# Shaping a nanobody against a cyanobacterial ATPase

The target is an ATPase from Cyanophyceae, or possibly one domain of it: MNTTSAHGPTSHQPRHDGMESGHHSDPYLERRKPPEPSTCPDCQASFHQGRWSWETPPAGASSHRCPACERIRDGMPAGELTLSGAFLAAHADEVMRLVNNTDDRVRMEHPLERLIDTSGDPATGPVLLRFTGIHATHGLGKALVKAFGGSLEAPYPEPGAPMRAHWQRD

The starting nanobody, numbered sequentially along its chain: DVQLQESGGGLVQAGGSLRLSCAASGSISSLFPLGWWRQAPGKEREFVARIIGGSSTSLADSVKGRFTISIDSAENTLALQMNRLKPEDTAVYYCFAFRTRAYWGQGTQVTVSS

This is the structural model for those sequences.
Amino acid sequence: MNTTSAHGPTSHQPRHDGMESGHHSDPYLERRKPPEPSTCPDCQASFHQGRWSWETPPAGASSHRCPACERIRDGMPAGELTLSGAFLAAHADEVMRLVNNTDDRVRMEHPLERLIDTSGDPATGPVLLRFTGIHATHGLGKALVKAFGGSLEAPYPEPGAPMRAHWQRD
Amino acid sequence: DVQLQESGGGLVQAGGSLRLSCAASGSISSLFPLGWWRQAPGKEREFVARIIGGSSTSLADSVKGRFTISIDSAENTLALQMNRLKPEDTAVYYCFAFRTRAYWGQGTQVTVSS
Repeated sequence: MNTTSAHGPTSHQPRHDGMESGHHSDPYLERRKPPEPSTCPDCQASFHQGRWSWETPPAGASSHRCPACERIRDGMPAGELTLSGAFLAAHADEVMRLVNNTDDRVRMEHPLERLIDTSGDPATGPVLLRFTGIHATHGLGKALVKAFGGSLEAPYPEPGAPMRAHWQRD
Repeated sequence: DVQLQESGGGLVQAGGSLRLSCAASGSISSLFPLGWWRQAPGKEREFVARIIGGSSTSLADSVKGRFTISIDSAENTLALQMNRLKPEDTAVYYCFAFRTRAYWGQGTQVTVSS
């Protein structure tokens, strides 16, 4: 005995066409929207008018951790940027000042885009930067090229994977 | 790791003024956001004031027009100027700072007598 089942057209999923280019497999993006207003108990950002911001929410805000703080808690970066090359070793203080100043500016304008941490020793080897957002990751790479030259490789990430960019300057 | 130390609390009569300061062990300009919360006995901690990017400020409705938050880059401190104090402002005031995690001070007591 053998069985074959006809596939009907019941698998209509137009909402899964282009919108699933990796963003909707991210558990941080598929959650129910926070109540309005909400305040993140960690960073104190507020959710109001459909977005996170540094504006003060109305009284009575619910407590709801923002996606950036959830990524930090879980160790789940959205992007990684590797810095390497002889210029980095020779000019470590300058490079790291730009990194930190860029992070300050970006998180003010985009509360969910943050540098999480820095690892490695710029004097001896590559430095790894982890971020809560892809735009912060790529934007810093571009800022480094603009300020110091070198090259940036920033391939588009696979669905569900972090962006993995690399700035090289000899 | 950041250490925060509040100072400037005390006893003051209603209508008076106090200025709180919060000193940070690292550069305060690298901490974002910065602010003040307070907790009265038997109550939940509540928002008082916040400063973003060194200049953009937000205050709770209950203190608007009376309190001002600022950063003193030369002294590396966050300040809260409190004018026209009311007995309802009696609380422990906590400095808050953030970078990748929250940092809280130990608190300073403000008591406003009628």

All structures and binding outcomes here are computed predictions, with no affinity measurements behind them.

## Around the target's Trp54 and Cys43

How does S58Q, in CDR2, affect the binder compared with the starting design? The mutant is predicted to outperform it. Binder Ser58 hydrogen-bonds to target Thr56, whereas the longer glutamine reaches the backbone of target Trp54. Nearby, binder Arg50 gains packing against target Pro57, while binder Phe96 loses its contact with target Cys43. A backbone partner moves less than a side chain, which may make the new bond the better anchor. This mutant becomes the parent, the running best on which further swaps are made.

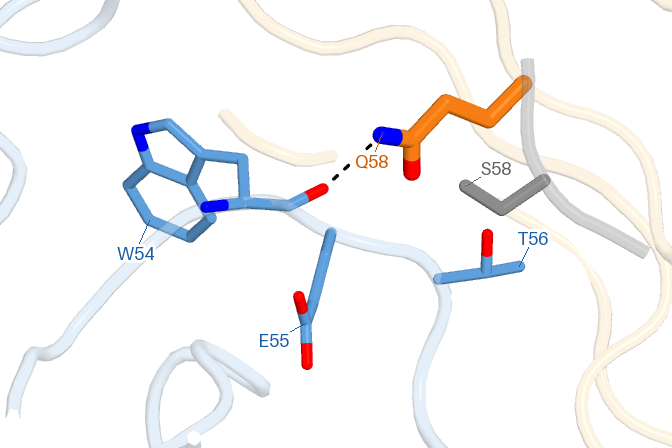
S58Q beside target Trp54, Glu55 and Thr56, with the old side chain in gray, the new one in orange and the target's residues in blue. In every panel, a dashed line is a polar contact in that particular model; the discussion ignores those that don't recur across predictions.

Does F98W, in CDR3, reduce the binder's affinity for the target? No, the predicted affinity stays about the same. Binder Phe98 rests against target Asp42, Cys43 and Cys69. Tryptophan keeps these partners and extends to target Ile72 and Arg107. Binder Phe32 also gains a backbone hydrogen bond to target Arg107, and binder Phe96 regains target Cys43. The site evidently has room for a larger ring, but the added contacts bring no clear benefit, so the parent keeps Phe98.

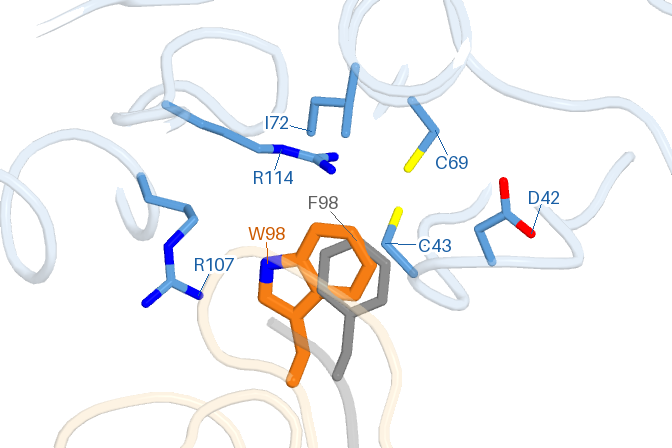
F98W with target Asp42, Cys43, Cys69, Ile72, Arg107 and Arg114.

Does Q58A, in CDR2, sacrifice binding strength? Yes, the predicted loss is large. Alanine cannot replace the hydrogen bond from binder Gln58 to the backbone of target Trp54, and its methyl group only grazes target Thr56. Taken with the original serine, this suggests that the position needs a polar group and does best when that group can reach the target's main chain. Gln58 stays.

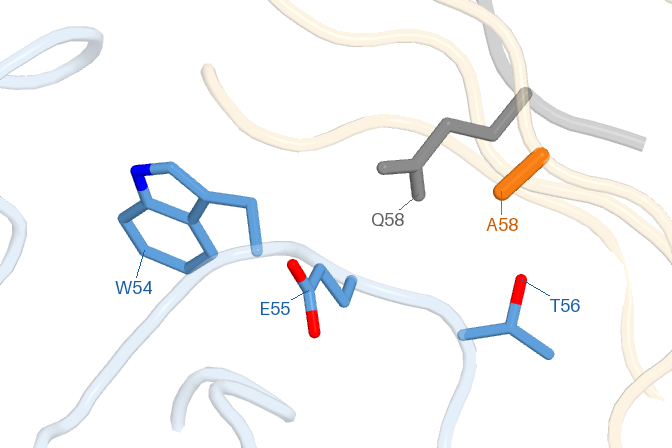
Q58A with target Trp54, Glu55 and Thr56.

Does F96V, in CDR3, give tighter, looser or the same binding? Much looser, by prediction. In the parent, binder Phe96 lies against target Gln44. With valine, the complex can no longer be modelled reliably, so there are no new contacts to inspect. Valine is still hydrophobic, but it is short and branched, and it probably cannot supply the reach and flat face of the ring. The swap is dropped.

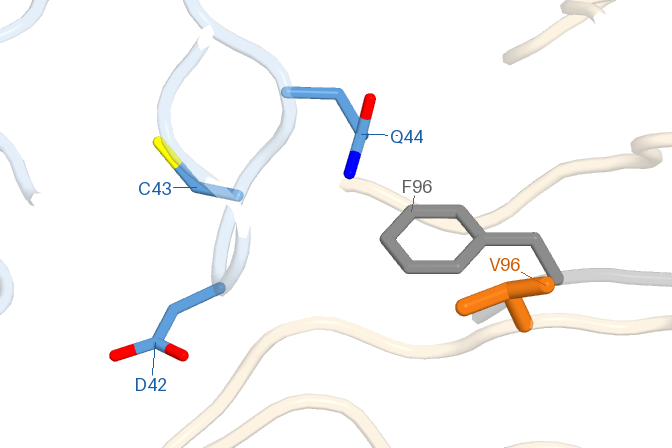
F96V with target Asp42, Cys43 and Gln44.

## The target's Met108 and Gln44

Does I52Y, in CDR2, compromise binding relative to the parent? Yes, it is predicted to compromise it severely. Binder Ile52 sits against target Trp54 and Met108, an aliphatic side chain meeting two largely nonpolar ones. The tyrosine mutant has no dependable docked arrangement. A long, rigid ring tipped with a hydroxyl may simply not fit this space, and Ile52 is retained.

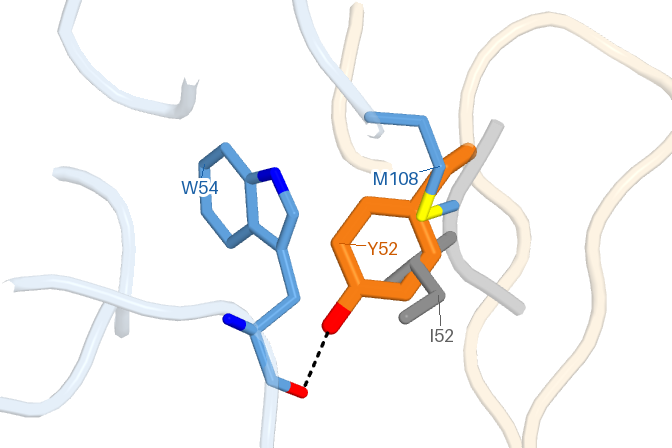
I52Y with target Trp54 and Met108.

How does F32Y, in CDR1, fare against the parent? It is expected to underperform. Binder Phe32 packs against target Trp54, Arg107 and Met108, whereas tyrosine makes only glancing contact with target Asp104 and Arg107. The sole chemical difference is a hydroxyl, which needs both room and a hydrogen-bond partner. It may pull or push the ring away from the nonpolar patch. The parent keeps Phe32.

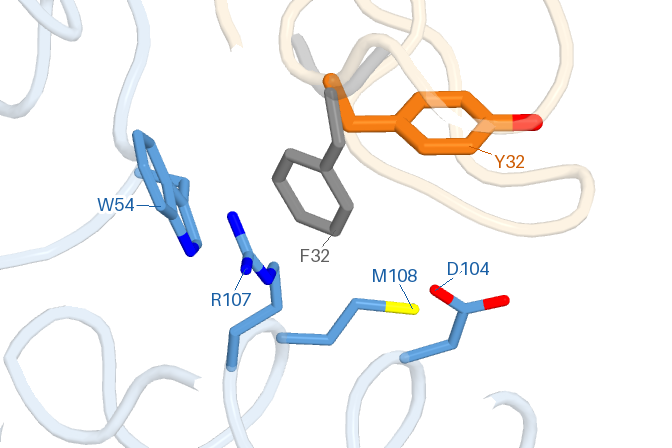
F32Y with target Trp54, Asp104, Arg107 and Met108.

Does F96Q, in CDR3, reduce the binder's affinity? Yes, the computed affinity falls sharply. Glutamine could in principle hydrogen-bond to target Gln44, the residue that binder Phe96 covers, but no trustworthy model of the complex emerges. Neither a smaller hydrophobic side chain nor a flexible polar one has replaced the ring, which points to its shape as the useful feature. Phe96 remains.

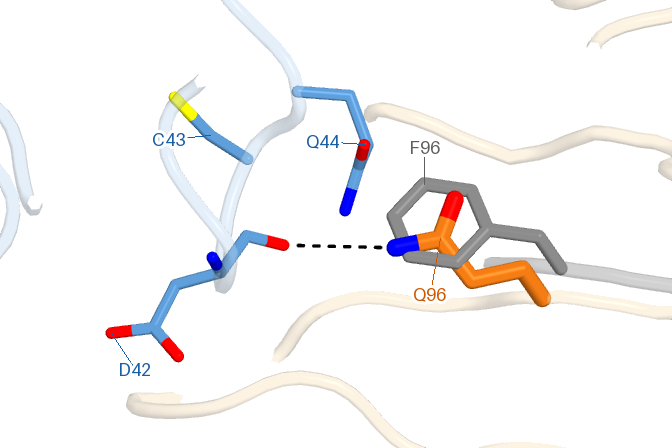
F96Q with target Asp42, Cys43 and Gln44.

Does S56V, in CDR2, sacrifice binding strength? No, predicted strength improves. Binder Ser56 only brushes target Met108, while valine packs against it. Binder Trp37 also gains contact with target Pro57, and binder Arg99 with target Arg107. Replacing a hydroxyl with nonpolar bulk suits a methionine neighbour, and probably extends the hydrophobic cover that binder Phe32 and Ile52 already provide. The mutant, now carrying S58Q/S56V, becomes the parent.

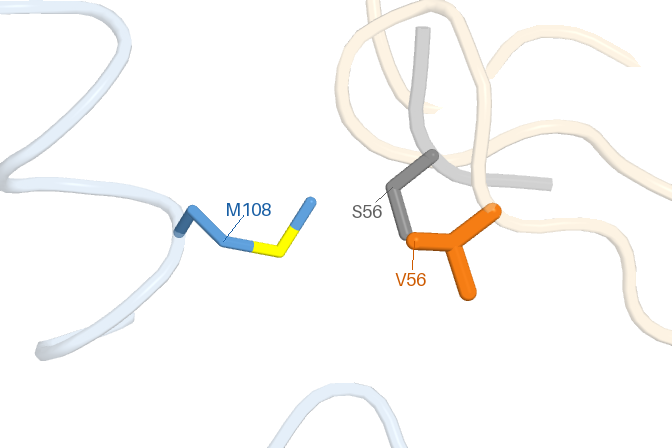
S56V with target Met108.

Is binding tighter, looser or the same with F96G, in CDR3? Looser, in the prediction. Unlike binder Phe96, glycine makes no lasting contact with the target. Binder Phe98 picks up the vacated target Gln44 but leaves target Cys69, and binder Gln58 gains packing against target Thr56. Binder Arg99 loses its backbone hydrogen bond to target Arg107, and binder Trp37 loses target Pro57.

These shifts suggest that the ring at 96 helps position its neighbours. The penalty is milder than with valine or glutamine, perhaps because Phe98 partly fills in, although the parent has also changed since those mutants. The swap is not carried forward.

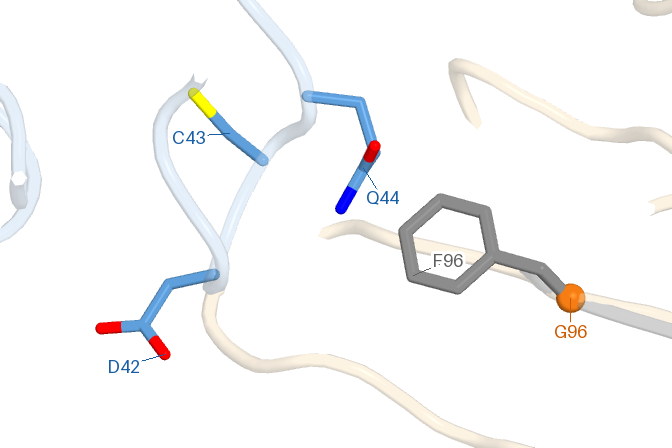
F96G with target Asp42, Cys43 and Gln44.

## Along the binder's CDR loops

Does T100S, in CDR3, compromise binding relative to the parent? No, it is predicted to roughly match it. Binder Thr100 packs against target Ile116, while serine, lacking the methyl group, hydrogen-bonds to that residue's backbone instead. One modest interaction seems to be traded for another, and the parent keeps Thr100.

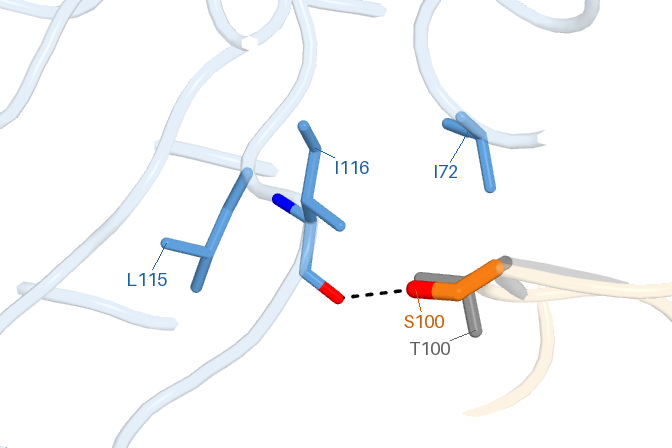
T100S with target Ile72, Leu115 and Ile116.

How does I28V, in CDR1, compare with the parent? It probably matches it in modelled binding. Neither isoleucine nor valine at binder position 28 keeps any persistent contact with the target. Trimming one carbon away from the interface apparently changes little, and Ile28 stays.

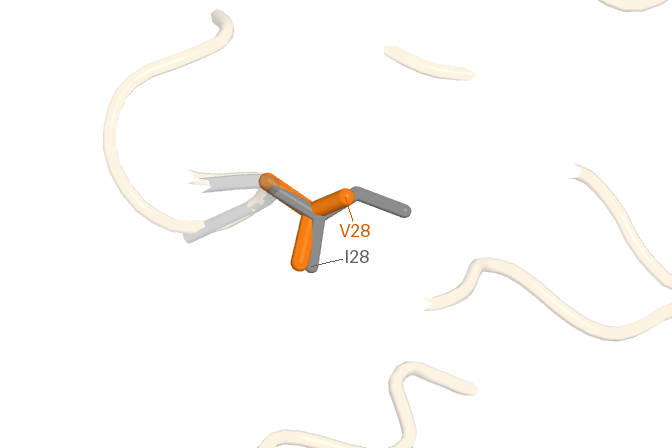
I28V, with no target residue near enough to be drawn.

Does L59W, in CDR2, reduce the binder's affinity? No, the predicted affinity is essentially unchanged. Binder Leu59 just skims target Thr56, and the much larger tryptophan does no more. Although it is next in sequence to binder Gln58, this side chain seems poorly placed to bury extra bulk against the target. The parent keeps Leu59.

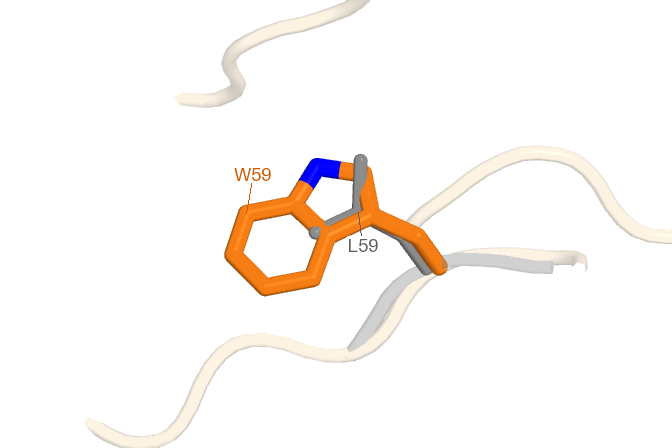
L59W, with no target residue near enough to be drawn.

## The target's Trp54 and Asp42

Does I52V, in CDR2, sacrifice binding strength? No, predicted strength is about preserved. Binder Ile52 touches both target Trp54 and Met108, and the shorter valine holds on to Met108 alone. The lost contact may be affordable because binder Phe32 and Pro33 also cover Trp54. Set beside the tyrosine mutant, this suggests that a compact aliphatic side chain is what matters here. With no gain, Ile52 is retained.

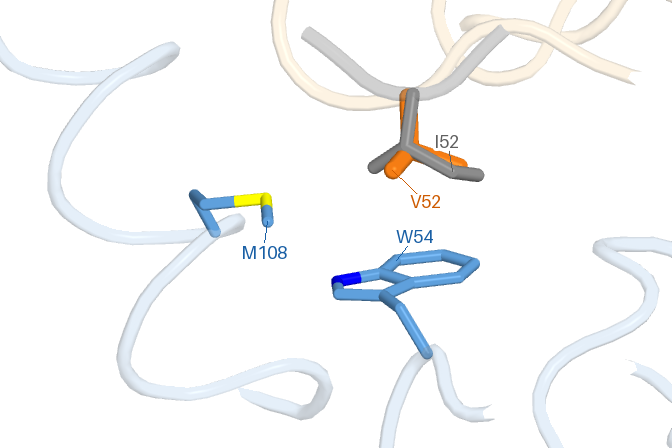
I52V with target Trp54 and Met108.

Does A102G, in CDR3, make binding tighter, looser or the same? About the same, as computed. Binder Ala102 rests against target Asp42, and glycine leaves only a faint contact there, while binder Phe96 picks up target Cys43. A methyl group beside a charged aspartate probably contributes little to begin with. The parent keeps Ala102.

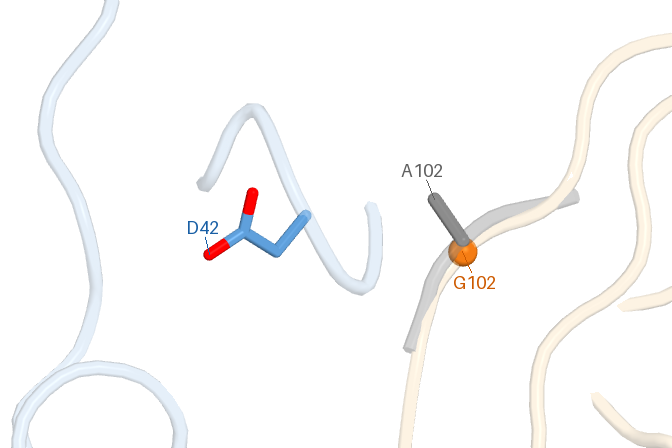
A102G with target Asp42.

Does I52Y compromise binding when the parent also carries Val56? Yes, the predicted loss is again large. The packing of binder Ile52 against target Trp54 and Met108 gives way to a complex that cannot be placed with confidence. The extra contact that binder Val56 brings to Met108 does not rescue tyrosine. Since valine is tolerated at 52, excess bulk or the hydroxyl remains the likely problem, and Ile52 stays.

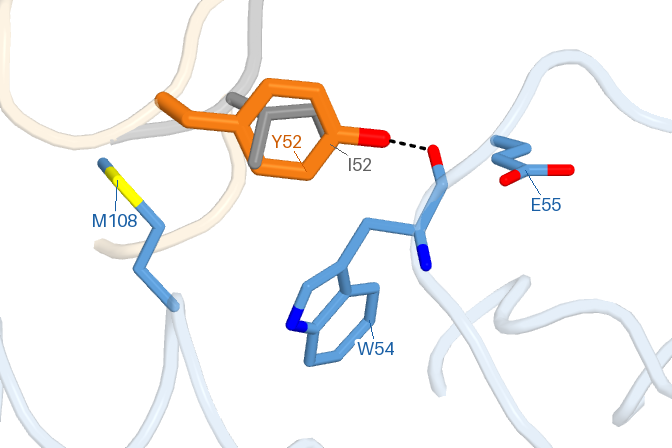
I52Y with target Trp54, Glu55 and Met108.

How does P33I, in CDR1, affect the binder compared with the parent? It is predicted to outperform it. Proline and isoleucine at binder position 33 both pack against target Trp54, and the only other change is that binder Trp37 loses target Pro57, so the contacts do not explain the gain. Isoleucine may fit the indole ring more closely, or removing proline may let the loop settle differently. The swap is kept.

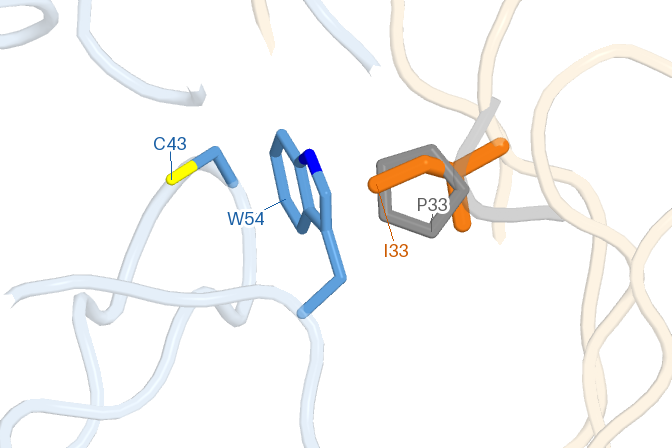
P33I with target Cys43 and Trp54.

## What the target wants from a binder

The best design overall carries P33I/S56V/S58Q. It is predicted to bind far better than the starting nanobody, with a confidently modelled interface.

Its sequence is: DVQLQESGGGLVQAGGSLRLSCAASGSISSLFILGWWRQAPGKEREFVARIIGGSVTQLADSVKGRFTISIDSAENTLALQMNRLKPEDTAVYYCFAFRTRAYWGQGTQVTVSS

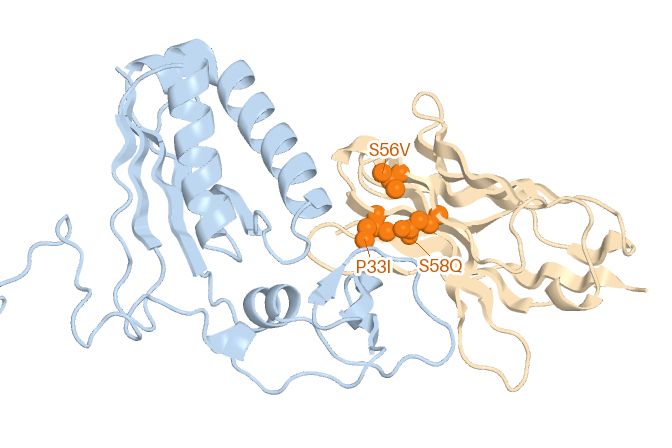
The whole final complex, with the target in pale blue, the binder in pale orange and the side chains that differ from the start as orange spheres.

The predictions favor well-fitted nonpolar cover over target Trp54 and Met108. Binder Phe32 and Ile52 touch both, Ile33 meets Trp54, and Val56 meets Met108. Position 52 accepts isoleucine or valine, but tyrosine is disfavored there and at 32.

Beside that patch, they favor a polar side chain at binder position 58 that is long enough to reach the backbone of target Trp54. Glutamine does better than serine and far better than alanine. In CDR3, they favor keeping Phe96 against target Gln44 and avoiding valine, glutamine and glycine in its place. Either phenylalanine or tryptophan at 98 can cover target Asp42, Cys43 and Cys69.

Other modelled contacts are never tested by a swap, so their importance is inferred from the structure alone. Binder Arg50 hydrogen-bonds to the backbone of target Gln44, Trp54 and Glu55. Binder Arg99 forms salt bridges with target Asp103 and Asp104, despite lying near the like charge of target Arg107. From the binder's framework, Trp37 packs against target Gln44, and Phe47 against target Thr56 and Pro57.

The swaps tried at binder positions 28, 59, 100 and 102 make little predicted difference, and extra size alone earns nothing at 59 or 98. What the predictions favor most is a close nonpolar fit around target Trp54 and Met108, supported by backbone hydrogen bonds and the ring of binder Phe96.